# Designing a nanobody against a competence protein

The target is a competence protein from Salipaludibacillus neizhouensis, possibly just one domain of it.

Target sequence: MTENVHSSYKITNNTVALVPSYRFDSSTRVYETKKDLYVKQPSLEMIKTACLDGFANYDGRREAAIQTGAKRKVPIAIYPNQDIYAFPTHSPTHFDCHWLFFAHIQGFTSPKNQPRQSIVTFSNGSKLLLPVSTSVLEKQMYRTSLCILRRNQYWEQSRRIQ

Its site combines helical residues (F102, A103, E138, M141, Y142, S145, I148, L149, N152), strand residues (Q106 to T109) and loop residues (D83, I105).

Starting nanobody: EVQLVESGGGLVQPGGSLRLSCAASGFFIRFFGMSWVRQAPGKGLEWVSYINRGSNNINYADSVKGRFTISRDNSKNTLYLQMNSLRAEDTASYYCARLTFSGDEFDVWGQGTLVTVSS

Computed backbone of the complex, before any changes:
Amino acid sequence: MTENVHSSYKITNNTVALVPSYRFDSSTRVYETKKDLYVKQPSLEMIKTACLDGFANYDGRREAAIQTGAKRKVPIAIYPNQDIYAFPTHSPTHFDCHWLFFAHIQGFTSPKNQPRQSIVTFSNGSKLLLPVSTSVLEKQMYRTSLCILRRNQYWEQSRRIQ
Amino acid sequence: EVQLVESGGGLVQPGGSLRLSCAASGFFIRFFGMSWVRQAPGKGLEWVSYINRGSNNINYADSVKGRFTISRDNSKNTLYLQMNSLRAEDTASYYCARLTFSGDEFDVWGQGTLVTVSS
Repeated sequence: MTENVHSSYKITNNTVALVPSYRFDSSTRVYETKKDLYVKQPSLEMIKTACLDGFANYDGRREAAIQTGAKRKVPIAIYPNQDIYAFPTHSPTHFDCHWLFFAHIQGFTSPKNQPRQSIVTFSNGSKLLLPVSTSVLEKQMYRTSLCILRRNQYWEQSRRIQ
Repeated sequence: EVQLVESGGGLVQPGGSLRLSCAASGFFIRFFGMSWVRQAPGKGLEWVSYINRGSNNINYADSVKGRFTISRDNSKNTLYLQMNSLRAEDTASYYCARLTFSGDEFDVWGQGTLVTVSS
């Protein structure tokens, strides 16, 4: 049977990673907790569409993350009320940009003798080889965790201000 | 800003029990691997226990296995160490520590709390 390529994809709490498909018939390989699929829609467009579903555009969410100190490769609060945050490995327009979903990441290590690469382990036990160092991933994880903290602090302060 | 504060140390008799707490501020402990590390008087640091960010991988040093239990309450942003069947050799300052996301180093330390096990 021939595998179908989906035209679009809606990010959910089962979305683990958005990866360049490296195929001519699709832009994105989407990893979910139990399956993966190929999608024609570019990963950045999936991110932007998901932000609009949450009643805020991507630029507004990017600017909010910048206010917490992130200046490039900015983590995005996609559905923050559902604890869905993602960060890019590269500039979002870079051809090899991967998007990783914070809540699904268990850890990461360097492959043997490959210090510019990382193997990410997700909570479901699956692994993904990435073309970035563990230092890059460590930084992106801290930046994303700080974004989550600052949104929670802002939310708590807003509830207390009458 | 980022801070870990231990409490619950004190003087206890051999065979006794004690529960240590480590309150975190400036970050959510649910996102990090956490450890307890101890230092006996005049000695180096000894790793005691580890709990990963998902609380589904927990490890102990052989010297404390079966006697100590690491846990955390993410709603209170607090790490715990339940210490049972205490021995004189458990006398030490106990520190909680946050691991980096890679898990290869400790990047935040508490001030420590002293546990003395003595008759």

Numbering is sequential along each chain. Every structure and binding effect here is computed, not measured. Each round makes substitutions in the parent, the best nanobody so far.

## Round 1: F32W+G33A+D104Q

Q: Does F32W+G33A+D104Q leave predicted binding better or worse?

A: Better. In CDR1, W32 keeps phenylalanine's contact with target Y142, while A33, like glycine, has no steady partner. In CDR3, Q104 newly grazes target F108 and T109. Elsewhere, binder N52 gains a hydrogen bond to target Q106, binder R53 gains one to the target F102 backbone, and binder F101 reaches target S145. We cannot credit any single substitution, and all three carry forward.

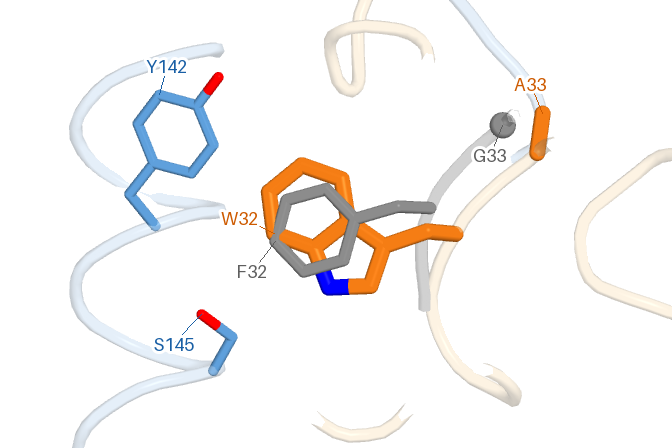
F32W and G33A near target Y142 and S145, with old side chains gray, new ones orange and target residues blue. Each close-up shows one of several predicted models, with close polar atoms joined by dashes; a bond that most other predictions lack is treated as absent in the text.

## Round 2: N52K

Q: What would you expect N52K to do to binding?

A: Probably nothing. This CDR2 position trades its hydrogen bond with target Q106 for packing against it, and the binder's R53 backbone picks up a bond to Q106, perhaps compensating. N52 stays.

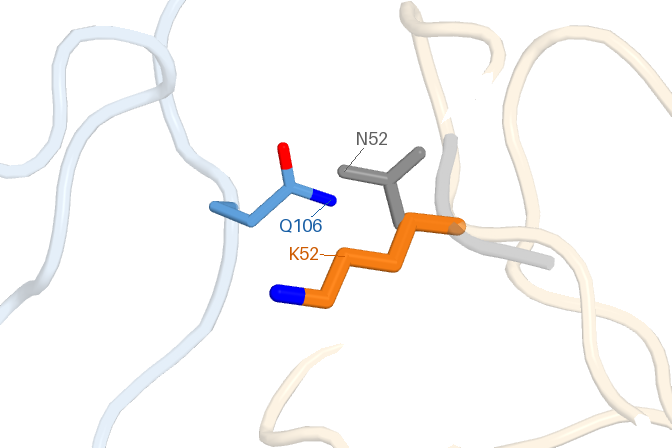
N52K beside target Q106.

## Round 3: R53K+F101S+S102D

Q: Does R53K+F101S+S102D leave predicted binding unchanged?

A: No, it falls sharply, and the complex cannot be placed reliably. In the parent, R53 hydrogen-bonds to the backbone of target F102 and I105. In CDR3, F101 nestles among target F102, F108, E138, M141, Y142 and S145, while S102 pairs backbones with target F108. This round cannot apportion the blame, and the parent stays.

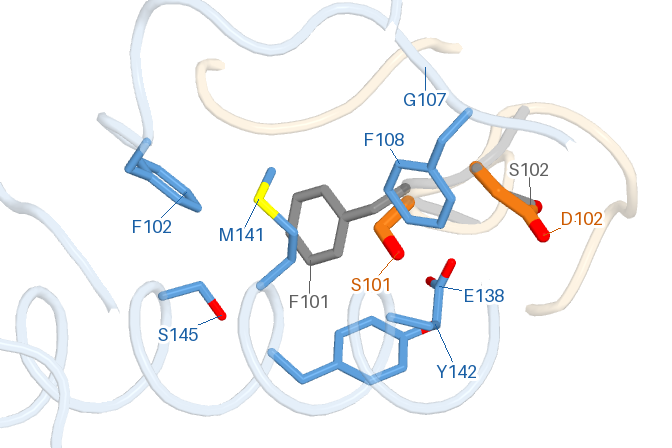
F101S and S102D overlaid on the parent's pose, with target F102, G107, F108, E138, M141, Y142 and S145.

## Round 4: F28L

Q: True or false: F28L is predicted to outperform the parent.

A: False, they tie. In CDR1, F28 lies against target I148, L149 and N152, whereas leucine retains only L149. The ring seems dispensable, but F28 stays.

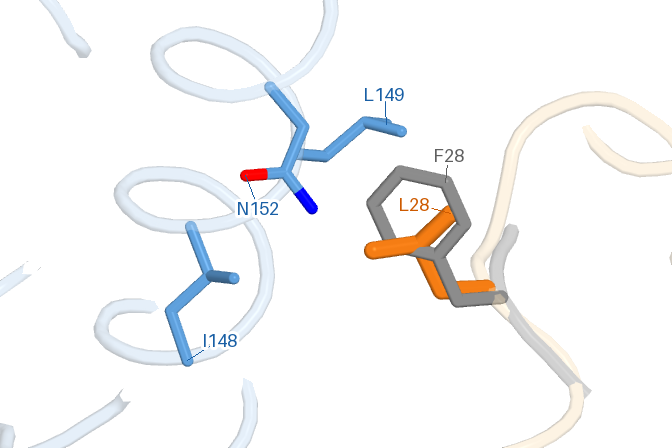
F28L with target I148, L149 and N152.

## Round 5: Q104E

Q: Does Q104E improve modelled binding?

A: No, it is on a par. Glutamine only brushes target F108 and T109; glutamate rests against T109 and hydrogen-bonds to it. The cost of taking a charge out of water may offset that bond. Q104 stays.

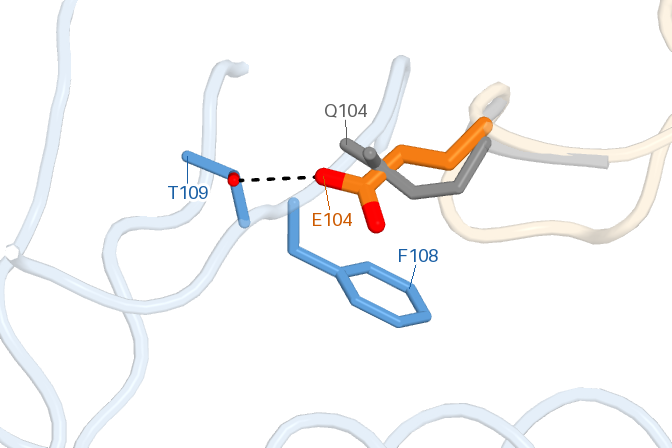
Q104E beside target F108 and T109.

## Round 6: F101I

Q: Does F101I reduce predicted binding?

A: Yes, greatly, leaving no trustworthy pose. Isoleucine is hydrophobic but smaller and branched near the backbone, so it probably cannot fill the ring's pocket among target F102, F108, M141 and Y142. F101 stays.

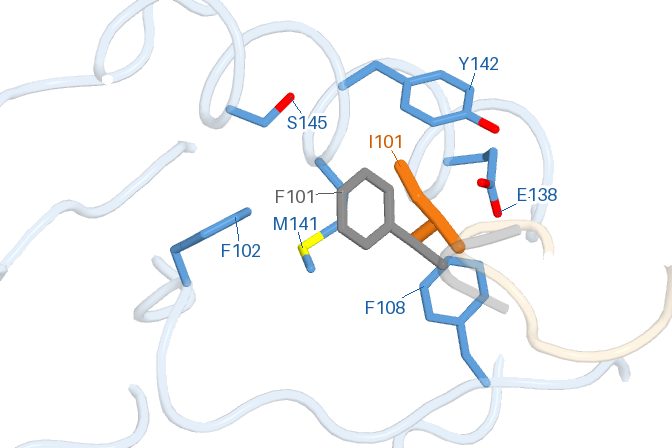
F101I overlaid on the parent's pose, among target F102, F108, E138, M141, Y142 and S145.

## Round 7: G26Q

Q: Is predicted binding better or worse with G26Q?

A: Neither; it looks about equal. Glycine in CDR1 skims target L149, and glutamine adds only a glancing touch on target Q153. This position appears peripheral, and G26 stays.

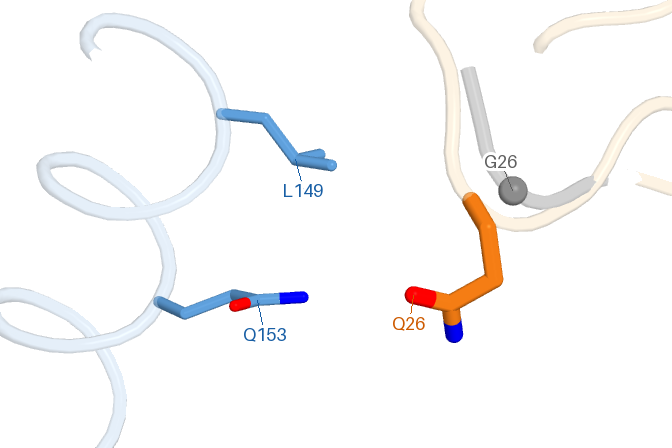
G26Q near target L149 and Q153.

## Round 8: F31L

Q: What effect would you expect from F31L?

A: Probably stronger binding. Leucine preserves this CDR1 position's contacts with target F102 and I148 and adds S145. A compact, branched hydrophobe may sit closer to the helix than a flat ring does. L31 joins the parent.

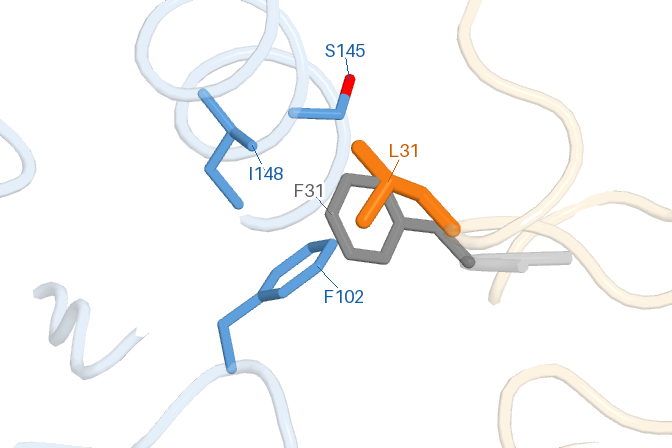
F31L with target F102, S145 and I148.

## Round 9: F101L

Q: Is modelled binding unchanged by F101L?

A: No, it drops steeply, with no dependable placement. Leucine branches farther out than isoleucine yet fares similarly. That suggests the pocket lined by target F102, F108 and Y142 needs the ring's size or aromatic face. We keep F101.

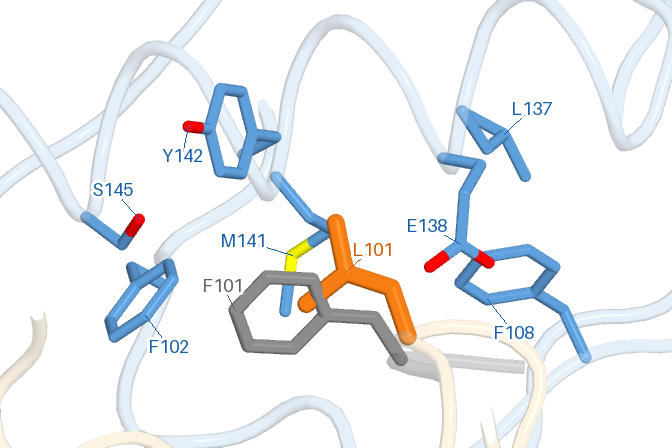
F101L overlaid on the parent's pose, among target F102, F108, L137, E138, M141, Y142 and S145.

## Round 10: R53S

Q: True or false: R53S would beat the parent in predicted binding.

A: False, it falls far short, and its pose is uncertain. Arginine leans on target F102 and hydrogen-bonds to the backbone there and at I105. Serine is presumably too short for either job. R53 stays.

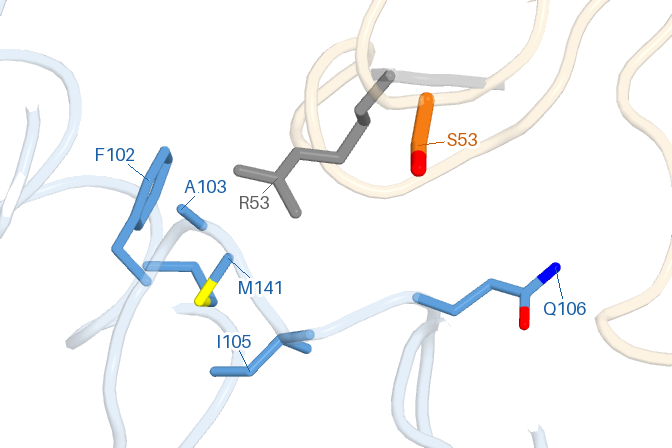
R53S with target F102, A103, I105, Q106 and M141.

## Round 11: S102Y

Q: Compared with the parent, has S102Y improved computed binding?

A: No, it has declined severely, and no convincing complex emerges. Binder S102 sits against target F108, with its backbone hydrogen-bonded to F108's backbone and to target E138. A bulky ring probably prevents that close approach. Serine stays.

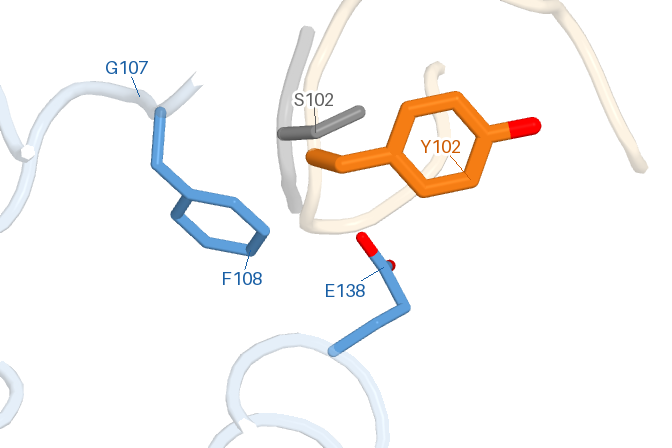
S102Y overlaid on the parent's pose, near target G107, F108 and E138.

## Round 12: S102D

Q: Is S102D alone predicted to reduce binding?

A: Yes, drastically, again without a reliable pose. Aspartate is much smaller than tyrosine, but brings a negative charge near target E138, so repulsion may add to crowding. This substitution could by itself account for round 3. We keep serine.

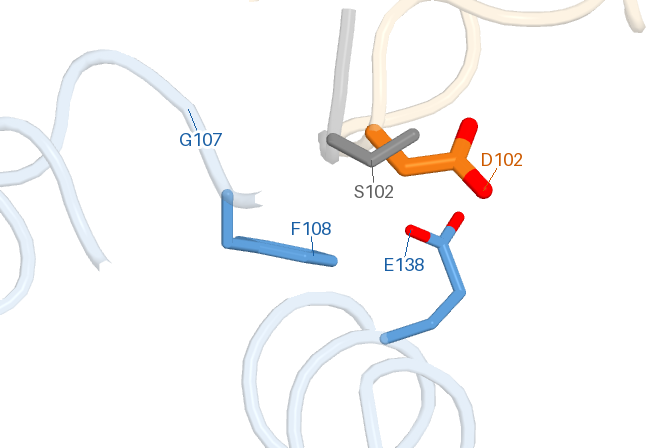
S102D near target G107, F108 and E138.

## Round 13: F101V

Q: Does F101V make predicted binding better or worse?

A: Far worse, with the pose unresolved. Valine is smaller still than leucine and would likely leave much of the space between target F108, M141 and Y142 empty. F101 stays.

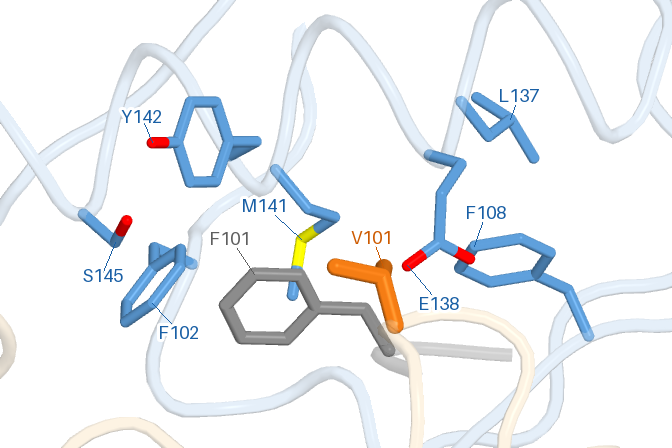
F101V overlaid on the parent's pose, among target F102, F108, L137, E138, M141, Y142 and S145.

## Round 14: F101I

Q: What would you expect of F101I now that the parent carries L31?

A: Probably much weaker binding, as before, with no credible pose. Binder L31 shares target F102 and S145 with F101, but apparently cannot make up for the missing ring. The parent stands.

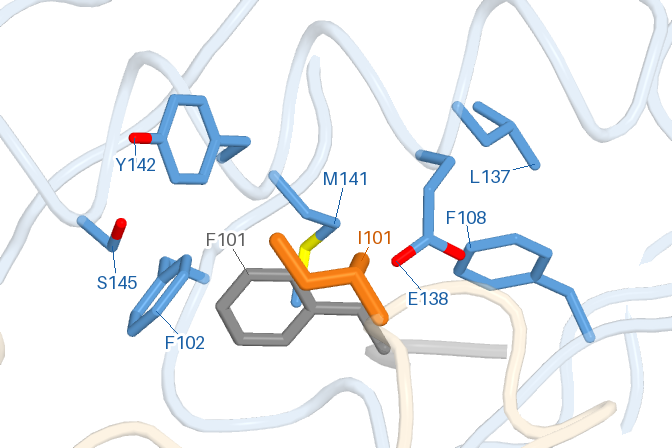
F101I overlaid on the parent's pose, with target F102, F108, L137, E138, M141, Y142 and S145.

## Round 15: F28L

Q: On the current parent, does F28L leave predicted binding unchanged?

A: No, it goes up. This time leucine keeps phenylalanine's contacts with target I148, L149 and N152, although binder F101 loses its packing against target E138. The contacts do not clearly explain the gain. Since round 4 the parent has acquired L31, which also touches I148, so the leucines may fit better together. L28 carries forward.

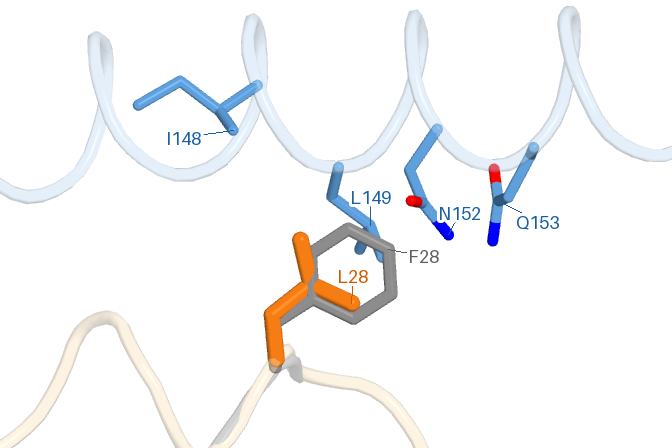
F28L with target I148, L149, N152 and Q153.

## Round 16: L31R+R53E+S102I

Q: True or false: L31R+R53E+S102I is expected to outperform the parent.

A: False, it does far worse and cannot be positioned with confidence. Arginine brings charge to the hydrophobic contact with target F102 and I148. Glutamate cannot donate R53's hydrogen bonds to the target backbone, and isoleucine may crowd the pairing with target F108. Any of these could be responsible, and none is kept.

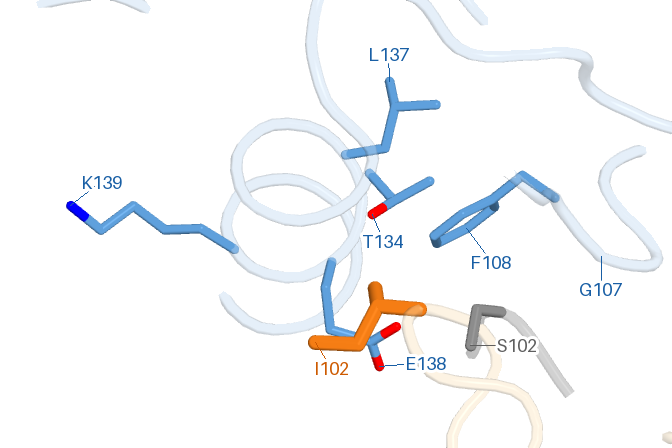
S102I overlaid on the parent's pose, near target G107, F108, T134, L137, E138 and K139.

## The resulting design

The best design comes from round 15 and carries F28L+F31L+F32W+G33A+D104Q. It is predicted to bind far better than the start, with a confidently modelled interface that also includes a salt bridge from binder R30 to target D83.

Final nanobody: EVQLVESGGGLVQPGGSLRLSCAASGFLIRLWAMSWVRQAPGKGLEWVSYINRGSNNINYADSVKGRFTISRDNSKNTLYLQMNSLRAEDTASYYCARLTFSGQEFDVWGQGTLVTVSS

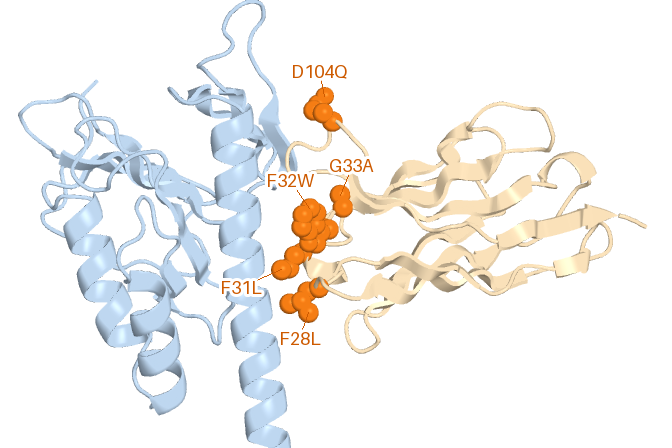
The final complex, with the target pale blue, the binder pale orange and side chains that differ from the start as orange spheres.

## What this target wants

The predictions favor a core of binder F101, S102 and R53. Position 101 needs phenylalanine's ring in the pocket of target F102, F108, M141 and Y142. Position 102 suits small, neutral serine, whose backbone bonds to target F108 and E138. Position 53 suits arginine's long reach to the backbone of target F102 and I105.

In CDR1, they favor leucine at 31 and, with that in place, at 28, against the target helix bearing I148. Binder W32 covers target Y142, though its own contribution is never isolated. The polar swaps tried at binder 26, 52 and 104 make little predicted difference.

The models argue against aliphatic replacements at binder 101, bulk or negative charge at 102, and a short side chain at 53.